# Designing a minibinder against symmetrical bis(5'-nucleosyl)-tetraphosphatase

The target is bacterial bis(5'-nucleosyl)-tetraphosphatase, symmetrical: MAVWAIGDIQGCYDELRRLLEQIRFDPAKDRLWFAGDLVNRGPQSLEVLRFVKSLGRSAVTVLGNHDLHLLALSQGNKRHYKHGSLEPILLAKDREELLHWLRHQRVMYHNKKRGYSIIHAGLPPQWDIPTAMQRARELEAALQGPRFHEFCHAMYGNEPDRWSDDLRGLDRLRFIANCFTRLRFCTPDGQLALREKGAPGSADPSLLPWFKVPGRASRNDQIIFGHWSTLGYQHTDNTWCVDSGCLWGGTLTALRPHKKKPPTVQQSDCTPSLTPGDE

The starting binder has 64 residues: MDIEEEFRKHLEEVRKEAKNMEDDWDDDSFEKLAFKSMREFKKKYGKKFTNAEAQEMLRRFFSE

All structures and binding effects here are computed predictions, not measurements.

## The binder's loop and second helix

The first candidate changes D to W at position 23 and W to F at position 25, a pair predicted to reduce affinity. Both lie in the loop before helix 2, where D23 grazes target K197 and W25 rests against target H69, H80, Y156 and R182. The candidate has no reliable pose, so neither substitution can be singled out. The starting design remains the baseline.

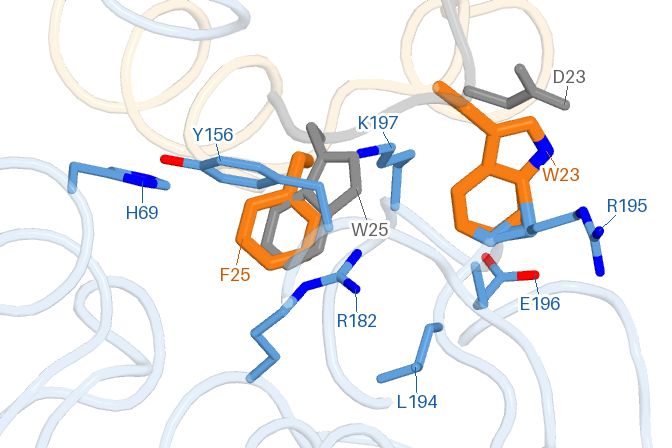
D to W at position 23 and W to F at position 25 near target H69, Y156, R182 and K197, with old side chains gray, new ones orange and target residues blue. In every panel, a dashed line is a polar contact in that particular model; a bond that most other predictions lack is treated as absent in the text.

Given D to E at position 27 and F to L at position 35, the binder is expected to bind far worse. In the baseline, loop residue D27 forms a salt bridge with target R182, while F35 in helix 2 lies against target S229, T230, G245 and W248. Leucine may cover that surface less well than a flat ring, but no dependable pose emerges to show it. The pair is dropped.

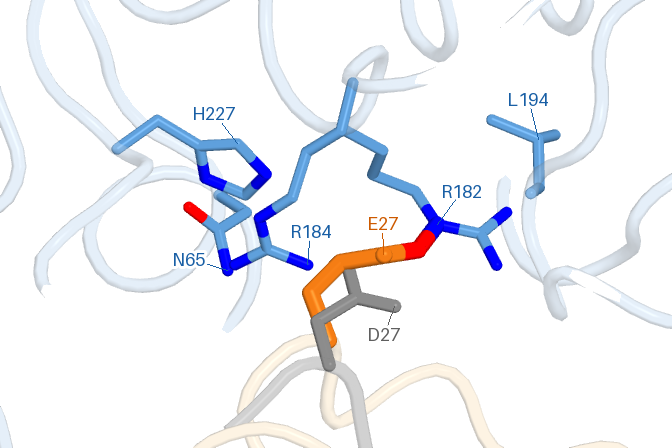
D to E at position 27, with target N65, R182 and R184.

Next come D to N at position 28 and Q to K at position 55, and predicted binding is far weaker than the baseline's. D28 in helix 2 makes a salt bridge with target R41 and a hydrogen bond with target H66; Q55 in helix 3 bonds to the backbone of target S229. Neutral asparagine cannot form that salt bridge, a plausible cause, although the pose is uncertain and lysine may contribute. Neither is kept.

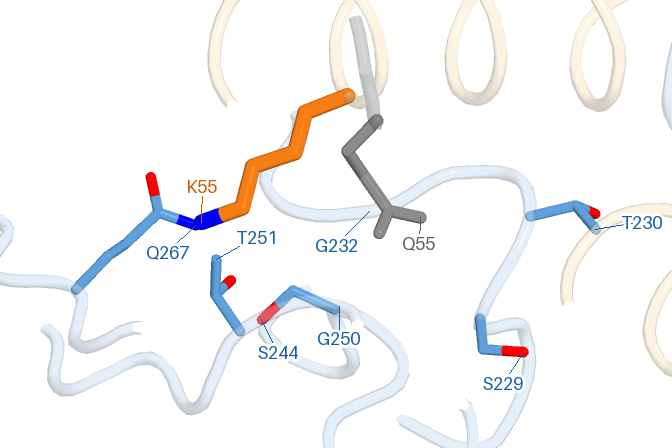
Q to K at position 55, laid onto the earlier design's pose, near target S229, T230 and S244.

Following D to P at position 24 and L to M at position 58, modelled binding is about the same. The loop proline only brushes target K197, as aspartate did, and the helix 3 methionine loses leucine's contact with target T230. Both sites appear tolerant, and the baseline stands.

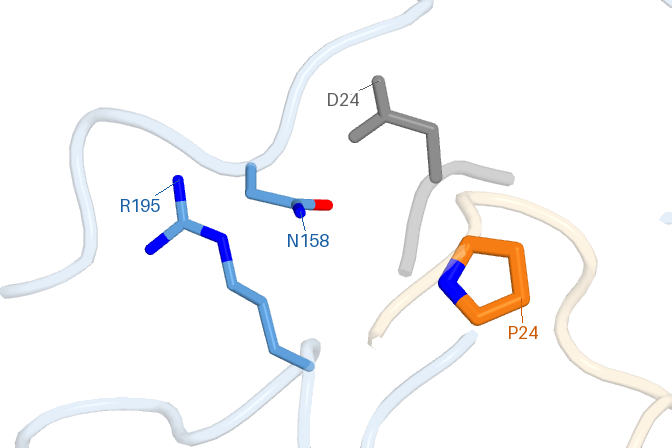
D to P at position 24, with target N158 and R195.

The next candidate changes E to D at position 22, W to N at position 25, F to I at position 30 and F to R at position 35. The predicted effect is a large loss of affinity. E22 had a backbone hydrogen bond to target K197, and F30 lay along target K197 to A199 and T230. Removing aromatic rings from both the loop and helix 2 probably costs much buried surface, but no trustworthy pose remains to apportion blame. The set is discarded.

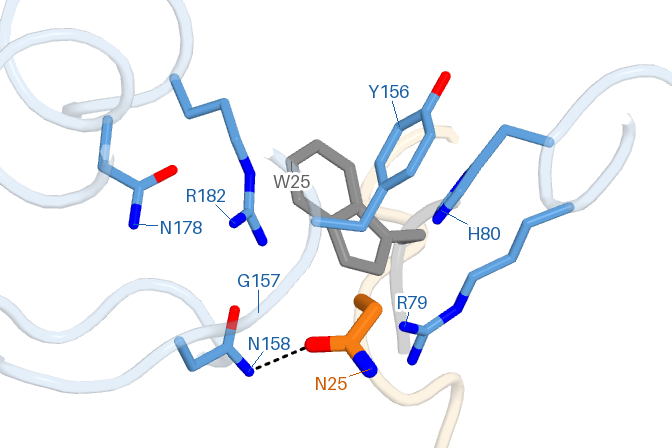
W to N at position 25, with target H80, Y156 and R182.

## The third helix and the loop's contacts

With Q to E at position 55 and F to Y at position 62, the binder is predicted to bind worse. Glutamate loses the hydrogen bond to target S229. Tyrosine extends the old contact with target A199 to G198 and P200, and hydrogen-bonds to the G198 backbone. Elsewhere, however, binder D27 loses its bonds to target R182 and R184, and binder D28 its bond to target H66. These losses may outweigh the local gain, and the baseline is retained.

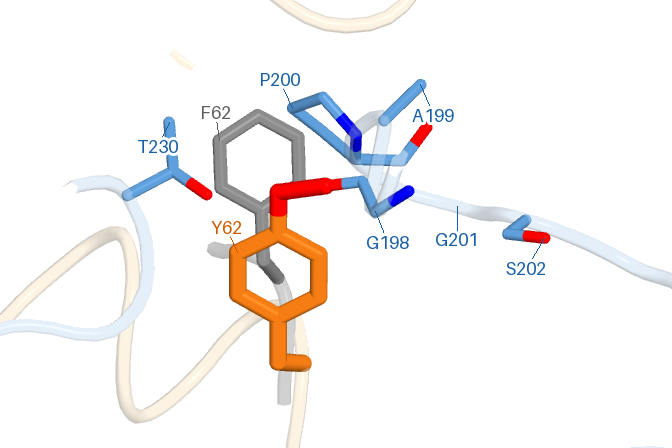
F to Y at position 62, with target G198, A199 and P200.

For the candidate with W to F at position 25 and K to R at position 32, computed binding is stronger than the baseline's. Phenylalanine keeps tryptophan's partners, so a smaller ring seems sufficient. Arginine in helix 2, like lysine, leans on target W248 and E279 and sits near the like-charged target R41, though it loses lysine's hydrogen bonds. Binder D24 gains a backbone bond to target R182. Both substitutions enter the baseline, which casts suspicion on W23 in the first candidate.

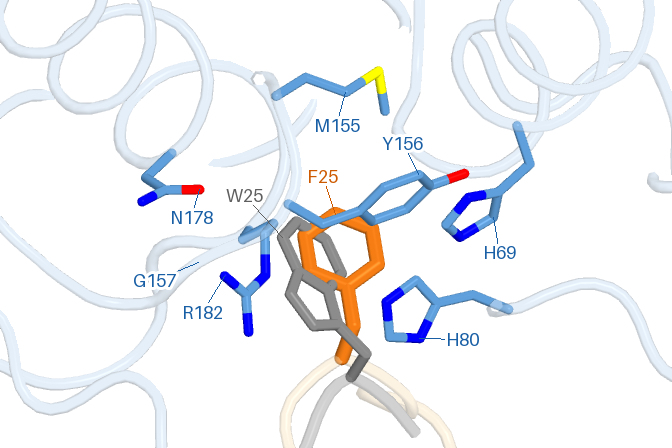
W to F at position 25, with target H69, H80, Y156 and R182.

Following D to E at position 28, Q to L at position 55, L to M at position 58 and F to L at position 62, predicted binding is enhanced. E28 preserves the salt bridge to target R41 and the hydrogen bond to target H66, consistent with a preference for an acid here. L55 trades a hydrogen bond to target T230 for contact with S244. M58 sits more closely against target T230, and L62 meets target A199 and T230 while giving up the ring's broader contacts. The pose shifts, and binder D23 gains a salt bridge to target R195. Credit belongs to the set, which becomes the baseline.

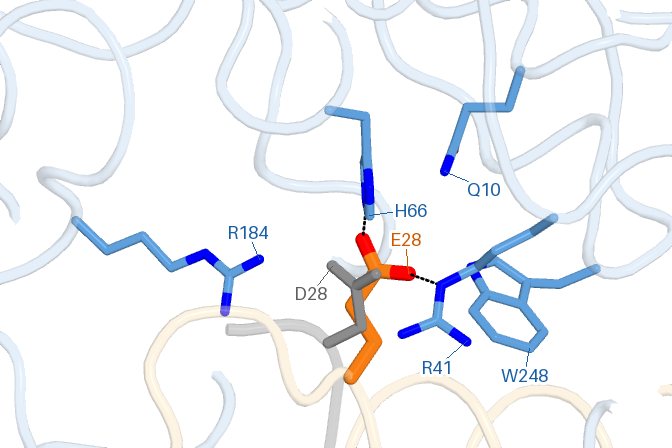
D to E at position 28, with target R41, H66 and W248.

The pair A to S at position 34 and A to V at position 52 is predicted to enhance affinity. S34 in helix 2 remains at the fringe of target T230. V52 in helix 3 reaches target Q267, which alanine only skimmed, so its branched side chain may fill a small gap. Binder D24 also takes over the salt bridge to target R195. Both substitutions are carried forward.

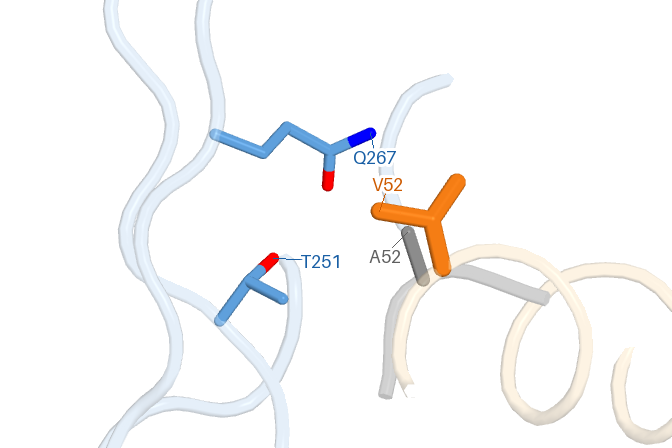
A to V at position 52, with target T251 and Q267.

If the binder receives F to N at position 25, R to E at position 32, F to M at position 35 and L to I at position 62, it is expected to bind far worse. The old side chains touch target H80 (from F25), W248 (from R32 and F35) and T230 (from F35 and L62). The model cannot place the candidate with confidence. Again the rings at 25 and 35 disappear together, suggesting that at least one matters, though the other substitutions cloud the comparison. None is adopted.

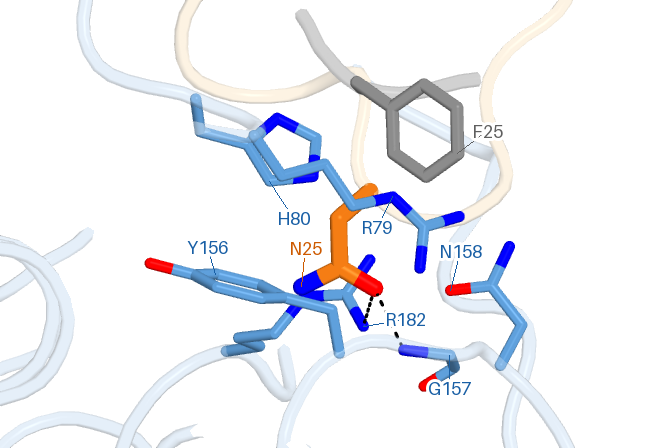
F to N at position 25, with target H80, Y156 and R182.

## The edges of the interface

With R to K at position 15 and E to A at position 40, modelled binding is stronger than the baseline's. K15 in helix 1 settles against target S202, which arginine only grazed. Position 40 in helix 2 has no persistent target contact either way, and binder D24 loses its salt bridge. The contacts do little to explain the gain, but the pair joins the baseline.

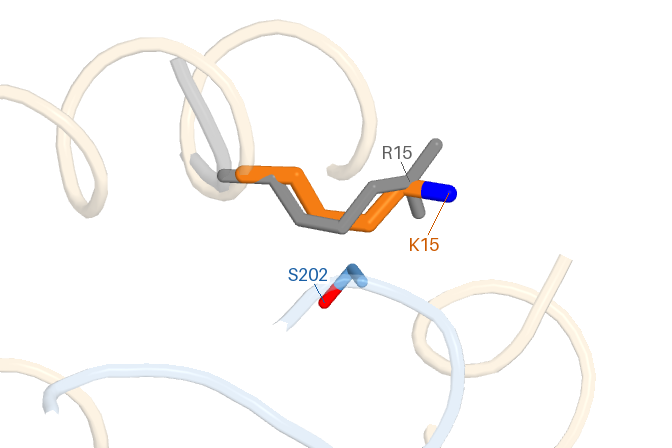
R to K at position 15, with target S202.

Following N to R at position 51 and E to Q at position 53, predicted binding is greatly reduced. In helix 3, R51 keeps asparagine's hydrogen bonds to the backbone of target G249 and G250 and adds a salt bridge to target D269. Position 53 stays out of contact. Binder D26 loses a backbone bond to target K197, but such rearrangements offer no clear explanation. A new salt bridge does not guarantee a better design, and the baseline holds.

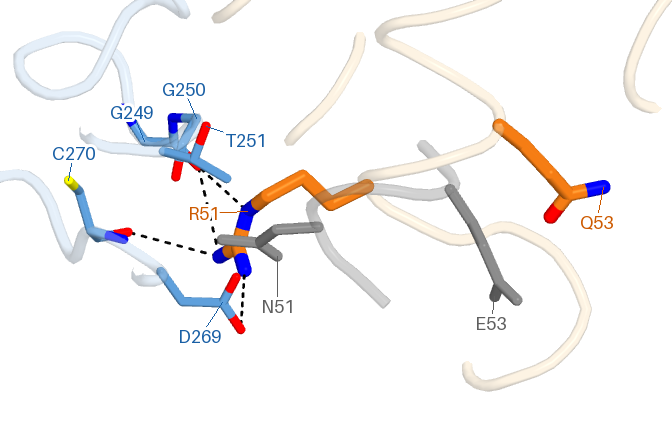
N to R at position 51 and E to Q at position 53, with target G249, G250 and D269.

Changing E to R at position 22 and R to E at position 32 is predicted to lower affinity sharply. E22 is now marginal to target K197, whereas R32 lies against target W248 and forms a salt bridge with target D278. Each reversal could put like charges together, although no reliable pose confirms this. Both are left behind.

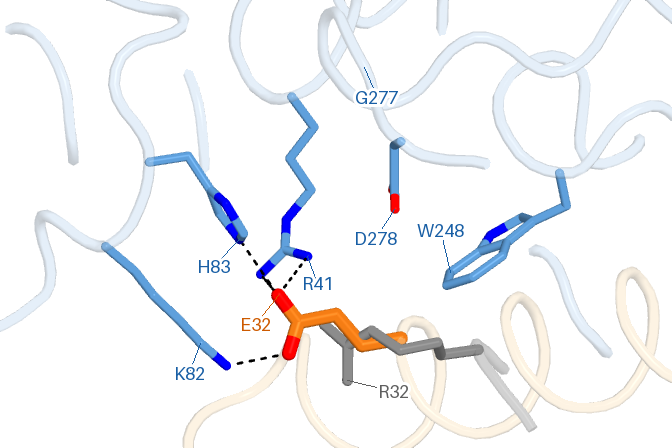
R to E at position 32, with target R41, W248 and D278.

Given H to A at position 10 and D to G at position 27, the binder is predicted to bind better. Position 10 in helix 1 has no lasting target contact before or after. Glycine surrenders the salt bridge to target R182 and the backbone bond to target R184. Meanwhile, binder F25 gains contact with target H69 and a backbone bond to R182, and binder D23 pairs with target K197. Glycine's flexibility may let the loop settle differently, though its effect is not isolated. Both substitutions are kept.

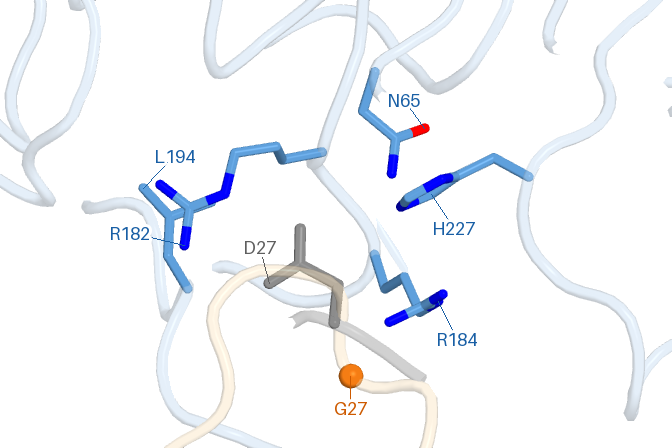
D to G at position 27, with target N65, R182 and R184.

## What the target wants

This last candidate is the best overall, with a confidently modelled interface and far better predicted binding than the start: MDIEEEFRKALEEVKKEAKNMEDDFDGESFERLSFKSMRAFKKKYGKKFTNVEALEMMRRFLSE

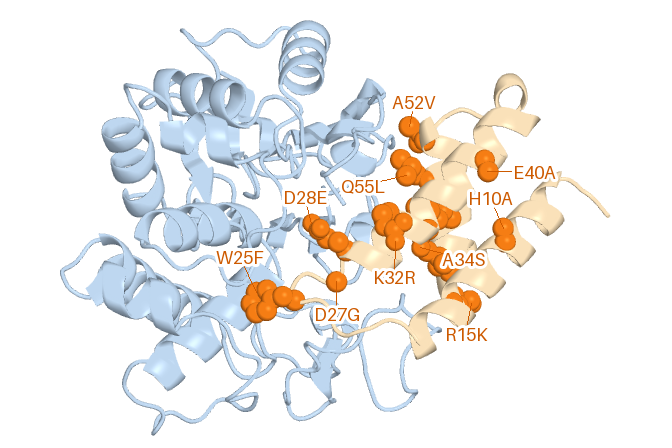
The whole final complex, with the target pale blue, the binder pale orange and side chains that differ from the start as orange spheres.

The predictions favor aromatic rings at binder position 25, against target H69, H80, Y156 and R182; at 30, against target G198, A199 and T230; and at 35, between target T230 and W248. They favor an acid at 28 for target R41 and H66, and a long basic side chain at 32 beside target W248. Binder D23 and E31 add salt bridges, to target R195 and K197 and to R184 respectively, though E31 is never varied.

Along helix 3, the favored combination is asparagine at 51, facing target D269, with aliphatic side chains at 52, 55 and 62, facing target Q267, T251 and T230. Position 27 can be glycine and needs no salt bridge.

The predictions discourage removing the aromatic rings at 25, 30 and 35, neutralizing 28, making 32 acidic, charging 55 or placing arginine at 51. Each warning rests on combined substitutions, so it marks a risk without establishing a single cause.